# Side-chain swaps in a minibinder for a Levilactobacillus protease

The target is a Zn-dependent protease from Levilactobacillus, possibly just one domain of it.

Target sequence: MIIITASLVISLGASLTTTAQAKTYKTPSWGHWDSRTVTYSMSGSSKSYKKSWKTAIKRWNKTKIVHLKAAKAGHKADIALQSSAKLDTDGEKLYTGFTNYSFYRHTSALSEIVSAKSTLNRDLLTDYHYTKKQRANVATHELGHALGLSHSKDKKSVMYAKNRYKTIDHQDKKALTKAYANV

Starting minibinder: EEEEEDELEDFEFVVTKKGKPLKVFKGKLNKKQIEKHKKEIKELAGDDPDEYEMIIRAFNKVVDKVKKKKQ

Modelled complex:
């Protein structure tokens, strides 16, 4: 679906010329997995950053809307959770975290997520002195993307694009409920 | 040459990087097209075997879903 793809590009990558949109205090959603049970692997993450991911997993599981669980040994996970020192620069911006995903278009209003990889940038988090709590907040934000949420305009949301300090807000829980309503 | 009578329902598989479309795969799925797309995924992943594994696994999932809807 071209419309869904264009929205994701504009919402995530466009600090640019996106036309003025009505301000929203609701976290938007773009997609969902085909199950509320979603598996993860942290094998690509260092020990210190595994703690950040574990915190993020607990936070999203506490919503009771999705059930993130570790993939069985030898099985590929739905979401790869990693940390890396070597990150692409995308023109003018460096990101403390980012999420890459793939999706399948079908007749539903939202895209079906088929893979996701969320990455924490070890060098930036270290260089800008993110605390363990703040690293967990970044991890929570990235895992929100991997579950189908978009950036919020509300600074109180974990999905606020520049979020360093906030965790899951009521609007984020509402967005997840809506995204998974028919799953 | 396309096979007119074997048109599957519309399929679109999108791979993103940082929320931007990196590659869009769409059209009919037959044996020739599946192999062509797998080669494109190999090129997309470059020399990164973990990236290849992630994308190819996702693509195979989509192929399976499209085949099941053909029933």
């Amino acid at each position: 679906m071209i419309i869904i793809t264009a929205s994701l590009v504009i919402s995530l990558g466009a600090s640019l010329t996106t036309t003025a949109q009505a301000k929203t205090y609701k976290t938007p959603s773009w997609g969902h997995w085909d199950s509320r049970t979603v598996t993860y692997s942290m094998s690509g993450s260092s020990k210190s950053y595994k703690k950040s991911w574990k915190t993020a997993i607990k936070r999203w599981n506490k919503t009771k809307i999705v059930h993130l669980k570790a993939a069985k040994a030898g099985h590929k996970a739905d979401i790869a959770l990693q940390s890396s020192a070597k990150l692409d620069t995308d023109g003018e911006k460096l990101y403390t975290g980012f999420t890459n995903y793939s999706f399948y278009r079908h007749t539903s209003a939202l895209s079906e997520i088929v893979s996701a990889k969320s990455t924490l940038n070890r060098d930036l988090l270290t260089d800008y002195h993110y605390t363990k709590k703040q690293r967990a907040n970044v991890a929570t934000h990235e895992l929100g993307h991997a579950l189908g949420l978009s950036h919020s305009k509300d600074k109180k949301s974990v999905m606020y694009a520049k979020n360093r300090y906030k965790t899951i807000d009521h609007q984020d829980k509402k967005a997840l409920t809506k995204a998974y309503a028919n799953v | 040459e396309e096979e007119e009578e074997d048109e599957l329902e519309d399929f679109e598989f999108v791979v993103t990087k940082k929320g931007k479309p990196l590659k869009v795969f769409k059209g009919k799925l037959n044996k020739k097209q599946i192999e062509k797309h797998k080669k494109e995924i190999k090129e997309l992943a470059g020399d990164d075997p973990d990236e290849y594994e992630m994308i190819i696994r996702a693509f195979n999932k989509v192929v399976d879903k499209v085949k099941k809807k053909k029933q």

All structures here are predictions, and every verdict on binding is computed from them rather than measured.

## 1. Glu12 to Lys and Pro21 to Asn

The starting design is the first parent. Its Glu12, in the first strand, makes a backbone hydrogen bond and a salt bridge with target Arg105, while Pro21, in the second strand, rests on target Val9. Swapping both lowers predicted affinity, and the parent stays. The variant cannot be placed reliably. Lysine may repel Arg105, although the effect of Asn21 cannot be separated.

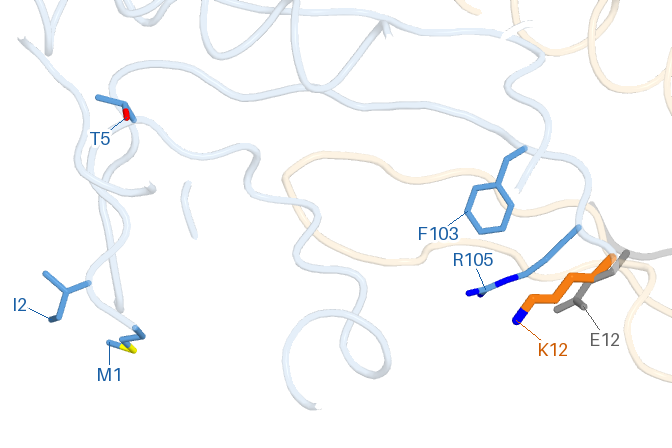
Glu12 to Lys near target Phe103 and Arg105, with the old side chain gray, the new one orange and target residues blue. Each close-up shows one of several predicted models, with close polar atoms joined by dashes; the description keeps to bonds found in a majority of the models.

## 2. Phe11 to Asp

Binder Phe11, in the first strand, lies against target Tyr104. Predicted affinity increases with aspartate, and the variant becomes the parent. Asp11 contacts and hydrogen-bonds to target Tyr104 and His106, and binder Asp48 gains a salt bridge with target Lys117. The polar groups on these target rings probably suit a carboxylate better than a phenyl ring.

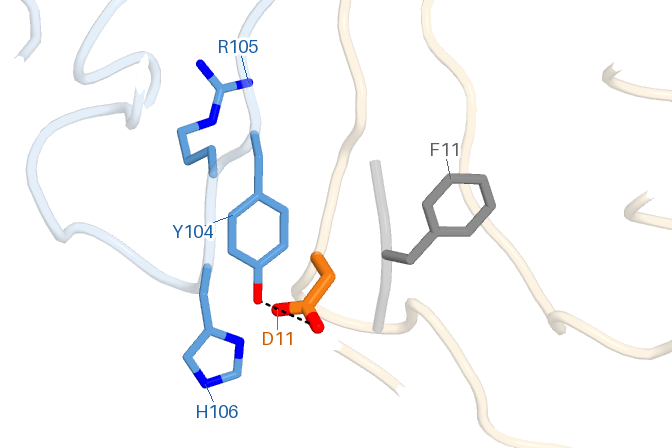
Phe11 to Asp, with target Tyr104, Arg105 and His106.

## 3. Glu51 to Phe and Ala58 to Gly

Both positions lie in the binder's second helix, where Glu51 forms a salt bridge with target Lys117 and Ala58 touches target Val114. The pair is predicted to be advantageous and is carried forward.

Phe51 rests on target Asn100, and Gly58 only grazes target Ser102, Val114 and Ser115. Binder Met54 gains contacts with target Asn100, Tyr101 and Ser115, while binder Asp10 and Thr16 lose theirs with target Thr107 and Phe103, respectively. The helix may sit more snugly, but neither swap can be credited alone.

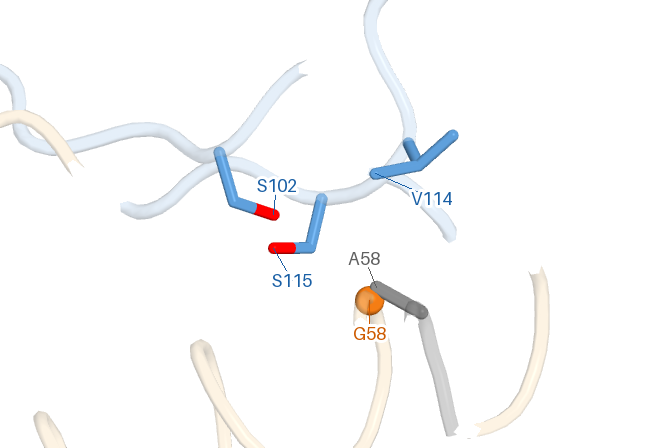
Ala58 to Gly, with target Ser102, Val114 and Ser115.

## 4. Phe25 to Leu and Lys36 to Arg

Neither Phe25, in the binder's second strand, nor Lys36, in its first helix, touches the target consistently. Predicted affinity is lower after these swaps, which are dropped. The new residues also lack lasting target contacts, so the interface offers no explanation. The binder's own packing may be affected.

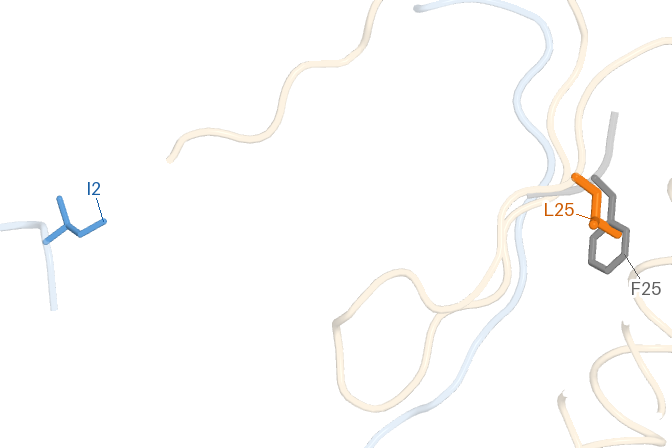
Phe25 to Leu, with target Ile2.

## 5. Gln33 to Ile and Lys61 to Ile

Gln33, in the binder's first helix, has no regular partner on the target. Lys61, in the second, forms a salt bridge with target Asp78, lies on target Val114 and hydrogen-bonds to its backbone. Predicted affinity decreases sharply, leaving the parent in place. No dependable bound structure emerges. Isoleucine cannot reproduce lysine's polar bonds, a plausible cause, though Ile33 may contribute.

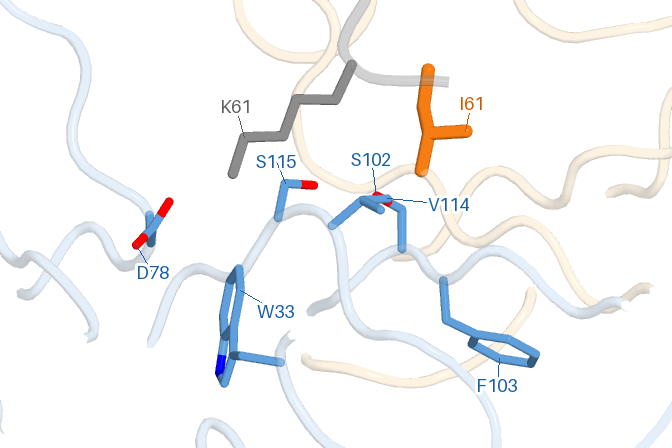
Lys61 to Ile, overlaid on the parent's pose, with target Asp78, Val114 and Ser115.

## 6. Asp50 to Glu

Asp50, in the binder's second helix, leans against target Lys117. Glutamate leaves predicted affinity essentially unchanged, so the parent is retained. Glu50 only brushes target Gln82 and Lys117, suggesting that the extra reach finds nothing useful while the negative charge is preserved.

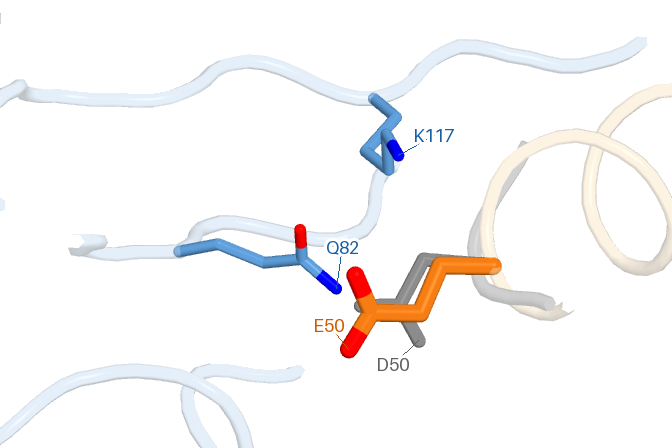
Asp50 to Glu, with target Gln82 and Lys117.

## 7. Lys20 to Phe

Lys20, in the binder's second strand, makes only glancing contact with target Leu12. With phenylalanine, predicted affinity is lower, and the swap is discarded. Phe20 finds no lasting partner, although binder Thr16 regains target Phe103 and binder Lys69 hydrogen-bonds to target Tyr104. These contacts do not explain the decline; an exposed hydrophobic ring may simply be unfavorable.

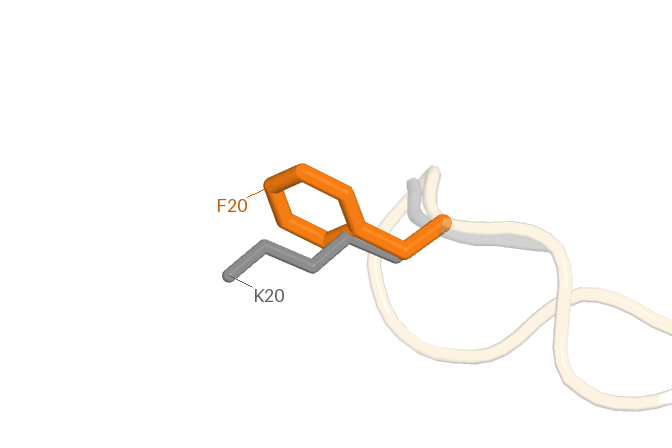
Lys20 to Phe, with no target residue near enough to draw.

## 8. Met54 to Lys

From the second helix, binder Met54 nestles among target Asn100, Tyr101, Ser115, Ala116 and Lys117, with a backbone hydrogen bond involving Ser115. The swap is predicted to be severely damaging, and methionine stays. The variant's placement is uncertain. Lysine has similar reach, so the likely problem is a positive charge in a closely packed site beside target Lys117.

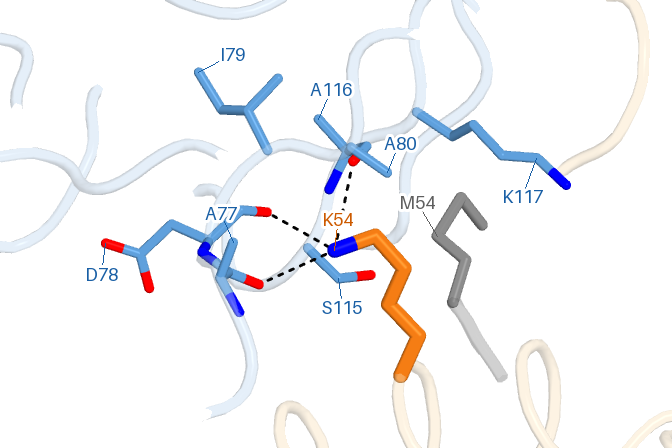
Met54 to Lys, with target residues including Asp78, Ser115, Ala116 and Lys117.

## 9. Pro21 to Glu and Asp48 to Asn

In this parent, Pro21 of the second strand has no persistent target contact, and the loop residue Asp48 just skims target Lys86 and Lys117. Both swaps together are predicted to be tolerated, without a gain that would replace the parent.

Glu21 forms a salt bridge with target Arg105, while Asn48 holds no regular contact. Binder Val14 also reaches Arg105, and binder Asp50 gains a salt bridge and a backbone hydrogen bond with target Lys117. These additions may be too exposed to matter, or may be offset by the lost charge at position 48.

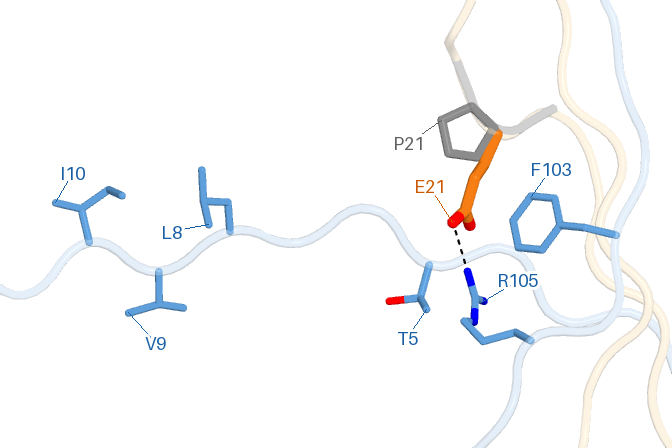
Pro21 to Glu, with target Val9, Phe103 and Arg105 among the residues drawn.

## 10. Thr16 to Ser and Gly58 to Ala

Thr16, in the binder's first strand, pairs backbone to backbone with target Tyr101 and lies against it. Helical Gly58 lightly touches target Ser102, Val114 and Ser115. Predicted affinity decreases steeply, and neither swap is kept.

Ser16 preserves the Tyr101 contacts, and Ala58 meets Val114. However, binder Phe13 loses Val114, and binder Met54 loses both its Tyr101 contact and its Ser115 hydrogen bond. The added methyl may nudge the helix away, though the smaller Ser16 could share responsibility.

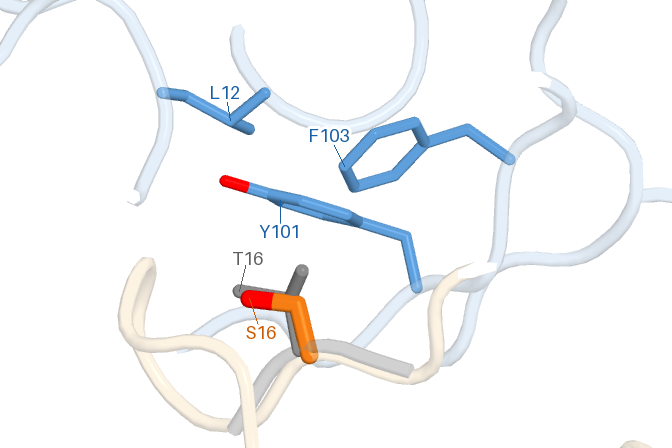
Thr16 to Ser, with target Leu12, Tyr101 and Phe103.

## 11. Gly58 to Met

Here binder Gly58, facing target Ser102, Val114 and Ser115, is swapped alone. Predicted affinity is far lower, so glycine remains. The model finds no convincing arrangement for the complex. The helix probably passes too close to the target's strands to accommodate a long side chain.

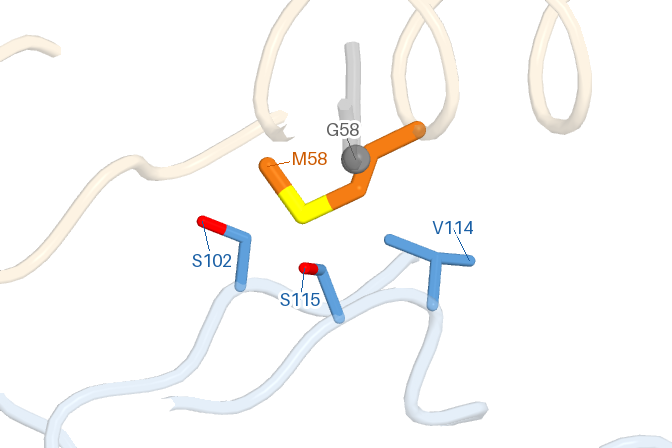
Gly58 to Met, with target Ser102, Val114 and Ser115.

## 12. Lys18 to Pro and Gly58 to Ala

Lys18, in the loop between the binder's strands, forms a salt bridge with target Asp88, lies along target Tyr95 and Phe98, and has a backbone hydrogen bond with target Asn100. Gly58 again borders target Val114. This combination is predicted to be highly damaging and is set aside.

The bound position is left unresolved. Proline removes the charge and the backbone NH and constrains the loop, while alanine may crowd the helix. Either could account for the loss.

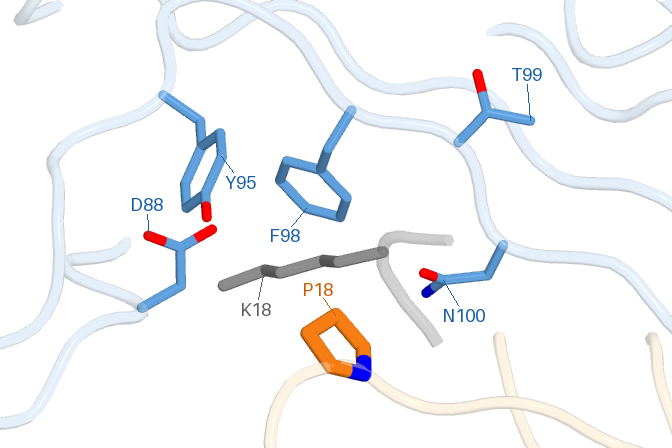
Lys18 to Pro, superimposed on the parent's pose, with target Asp88, Tyr95, Phe98 and Asn100.

## 13. Leu8 to Phe and Lys65 to Arg

Binder Leu8 sits in a loop without sustained target contact, whereas Lys65, in the second helix, forms salt bridges with target Asp34 and Glu112. Predicted affinity holds about level, and the parent is unchanged. Phe8 remains unengaged and Arg65 keeps the same salt bridges, suggesting that this acidic patch accepts either positive side chain.

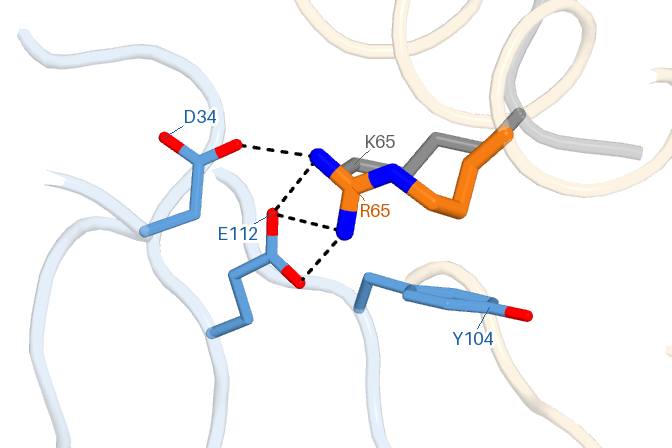
Lys65 to Arg, with target Asp34, Tyr104 and Glu112.

## 14. Phe25 to Asp

Phe25, in the binder's second strand, has no stable contact with the target. Aspartate makes predicted affinity much lower and is not adopted. No trustworthy complex is obtained. The ring may support the binder's own fold, which a small charged residue would disrupt. That would also fit the decline when Leu25 accompanied Arg36.

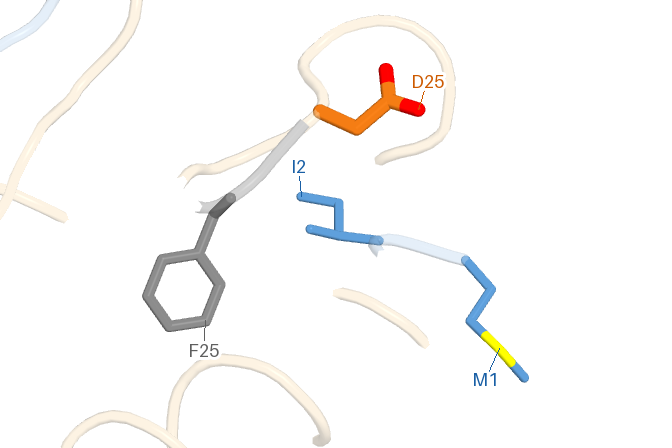
Phe25 to Asp, placed on the parent's pose, with target Met1 and Ile2.

## 15. Arg57 to Met

Arg57, in the binder's second helix, lies against target Lys76 and hydrogen-bonds to the backbone of target Ala77 and Asp78. Predicted affinity increases greatly, and the variant becomes the parent.

Met57 fits against target Lys76, Ala77, Asp78 and Ser115. Binder Thr16, Asp50 and Val66 also gain contact with target Phe103, Gln82 and Tyr104, respectively. A flexible, neutral side chain probably fills this site better and avoids repulsion from Lys76, outweighing the lost hydrogen bonds.

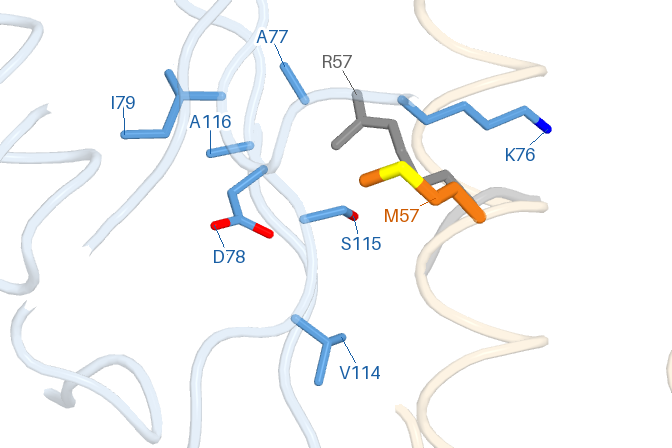
Arg57 to Met, with target Lys76, Ala77, Asp78 and Ser115.

## What the predictions favor

The best design carries Phe11 to Asp, Glu51 to Phe, Arg57 to Met and Ala58 to Gly. Its interface is modelled with confidence, and its predicted affinity is far higher than the starting design's.

Final minibinder: EEEEEDELEDDEFVVTKKGKPLKVFKGKLNKKQIEKHKKEIKELAGDDPDFYEMIIMGFNKVVDKVKKKKQ

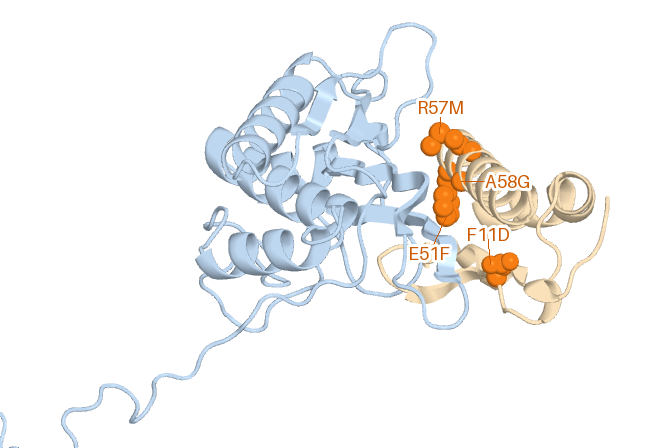
The final complex, with the target pale blue, the binder pale orange and side chains that differ from the start as orange spheres.

The predictions favor a binder strand whose positions 12, 14 and 16 pair through the backbone with target Arg105, Phe103 and Tyr101. Binder Asp11 supplies hydrogen bonds to target Tyr104 and His106, Glu12 complements target Arg105, and Lys18 reaches target Asp88 across Tyr95 and Phe98.

Along the binder's second helix, they favor neutral, flexible methionines at 54 and 57, near target Ser115, and glycine at 58, accompanied by Phe51 against target Asn100. Lys61 meets target Asp78, and either lysine or arginine at 65 serves target Asp34 and Glu112.

The clearest things to avoid in the binder are positive charge at 54 or 57, bulk at 58, aspartate in place of Phe25, and phenylalanine at 20. Replacing Glu12, Thr16, Lys18 or Lys61 also looks risky for predicted affinity, although each was changed only alongside another residue.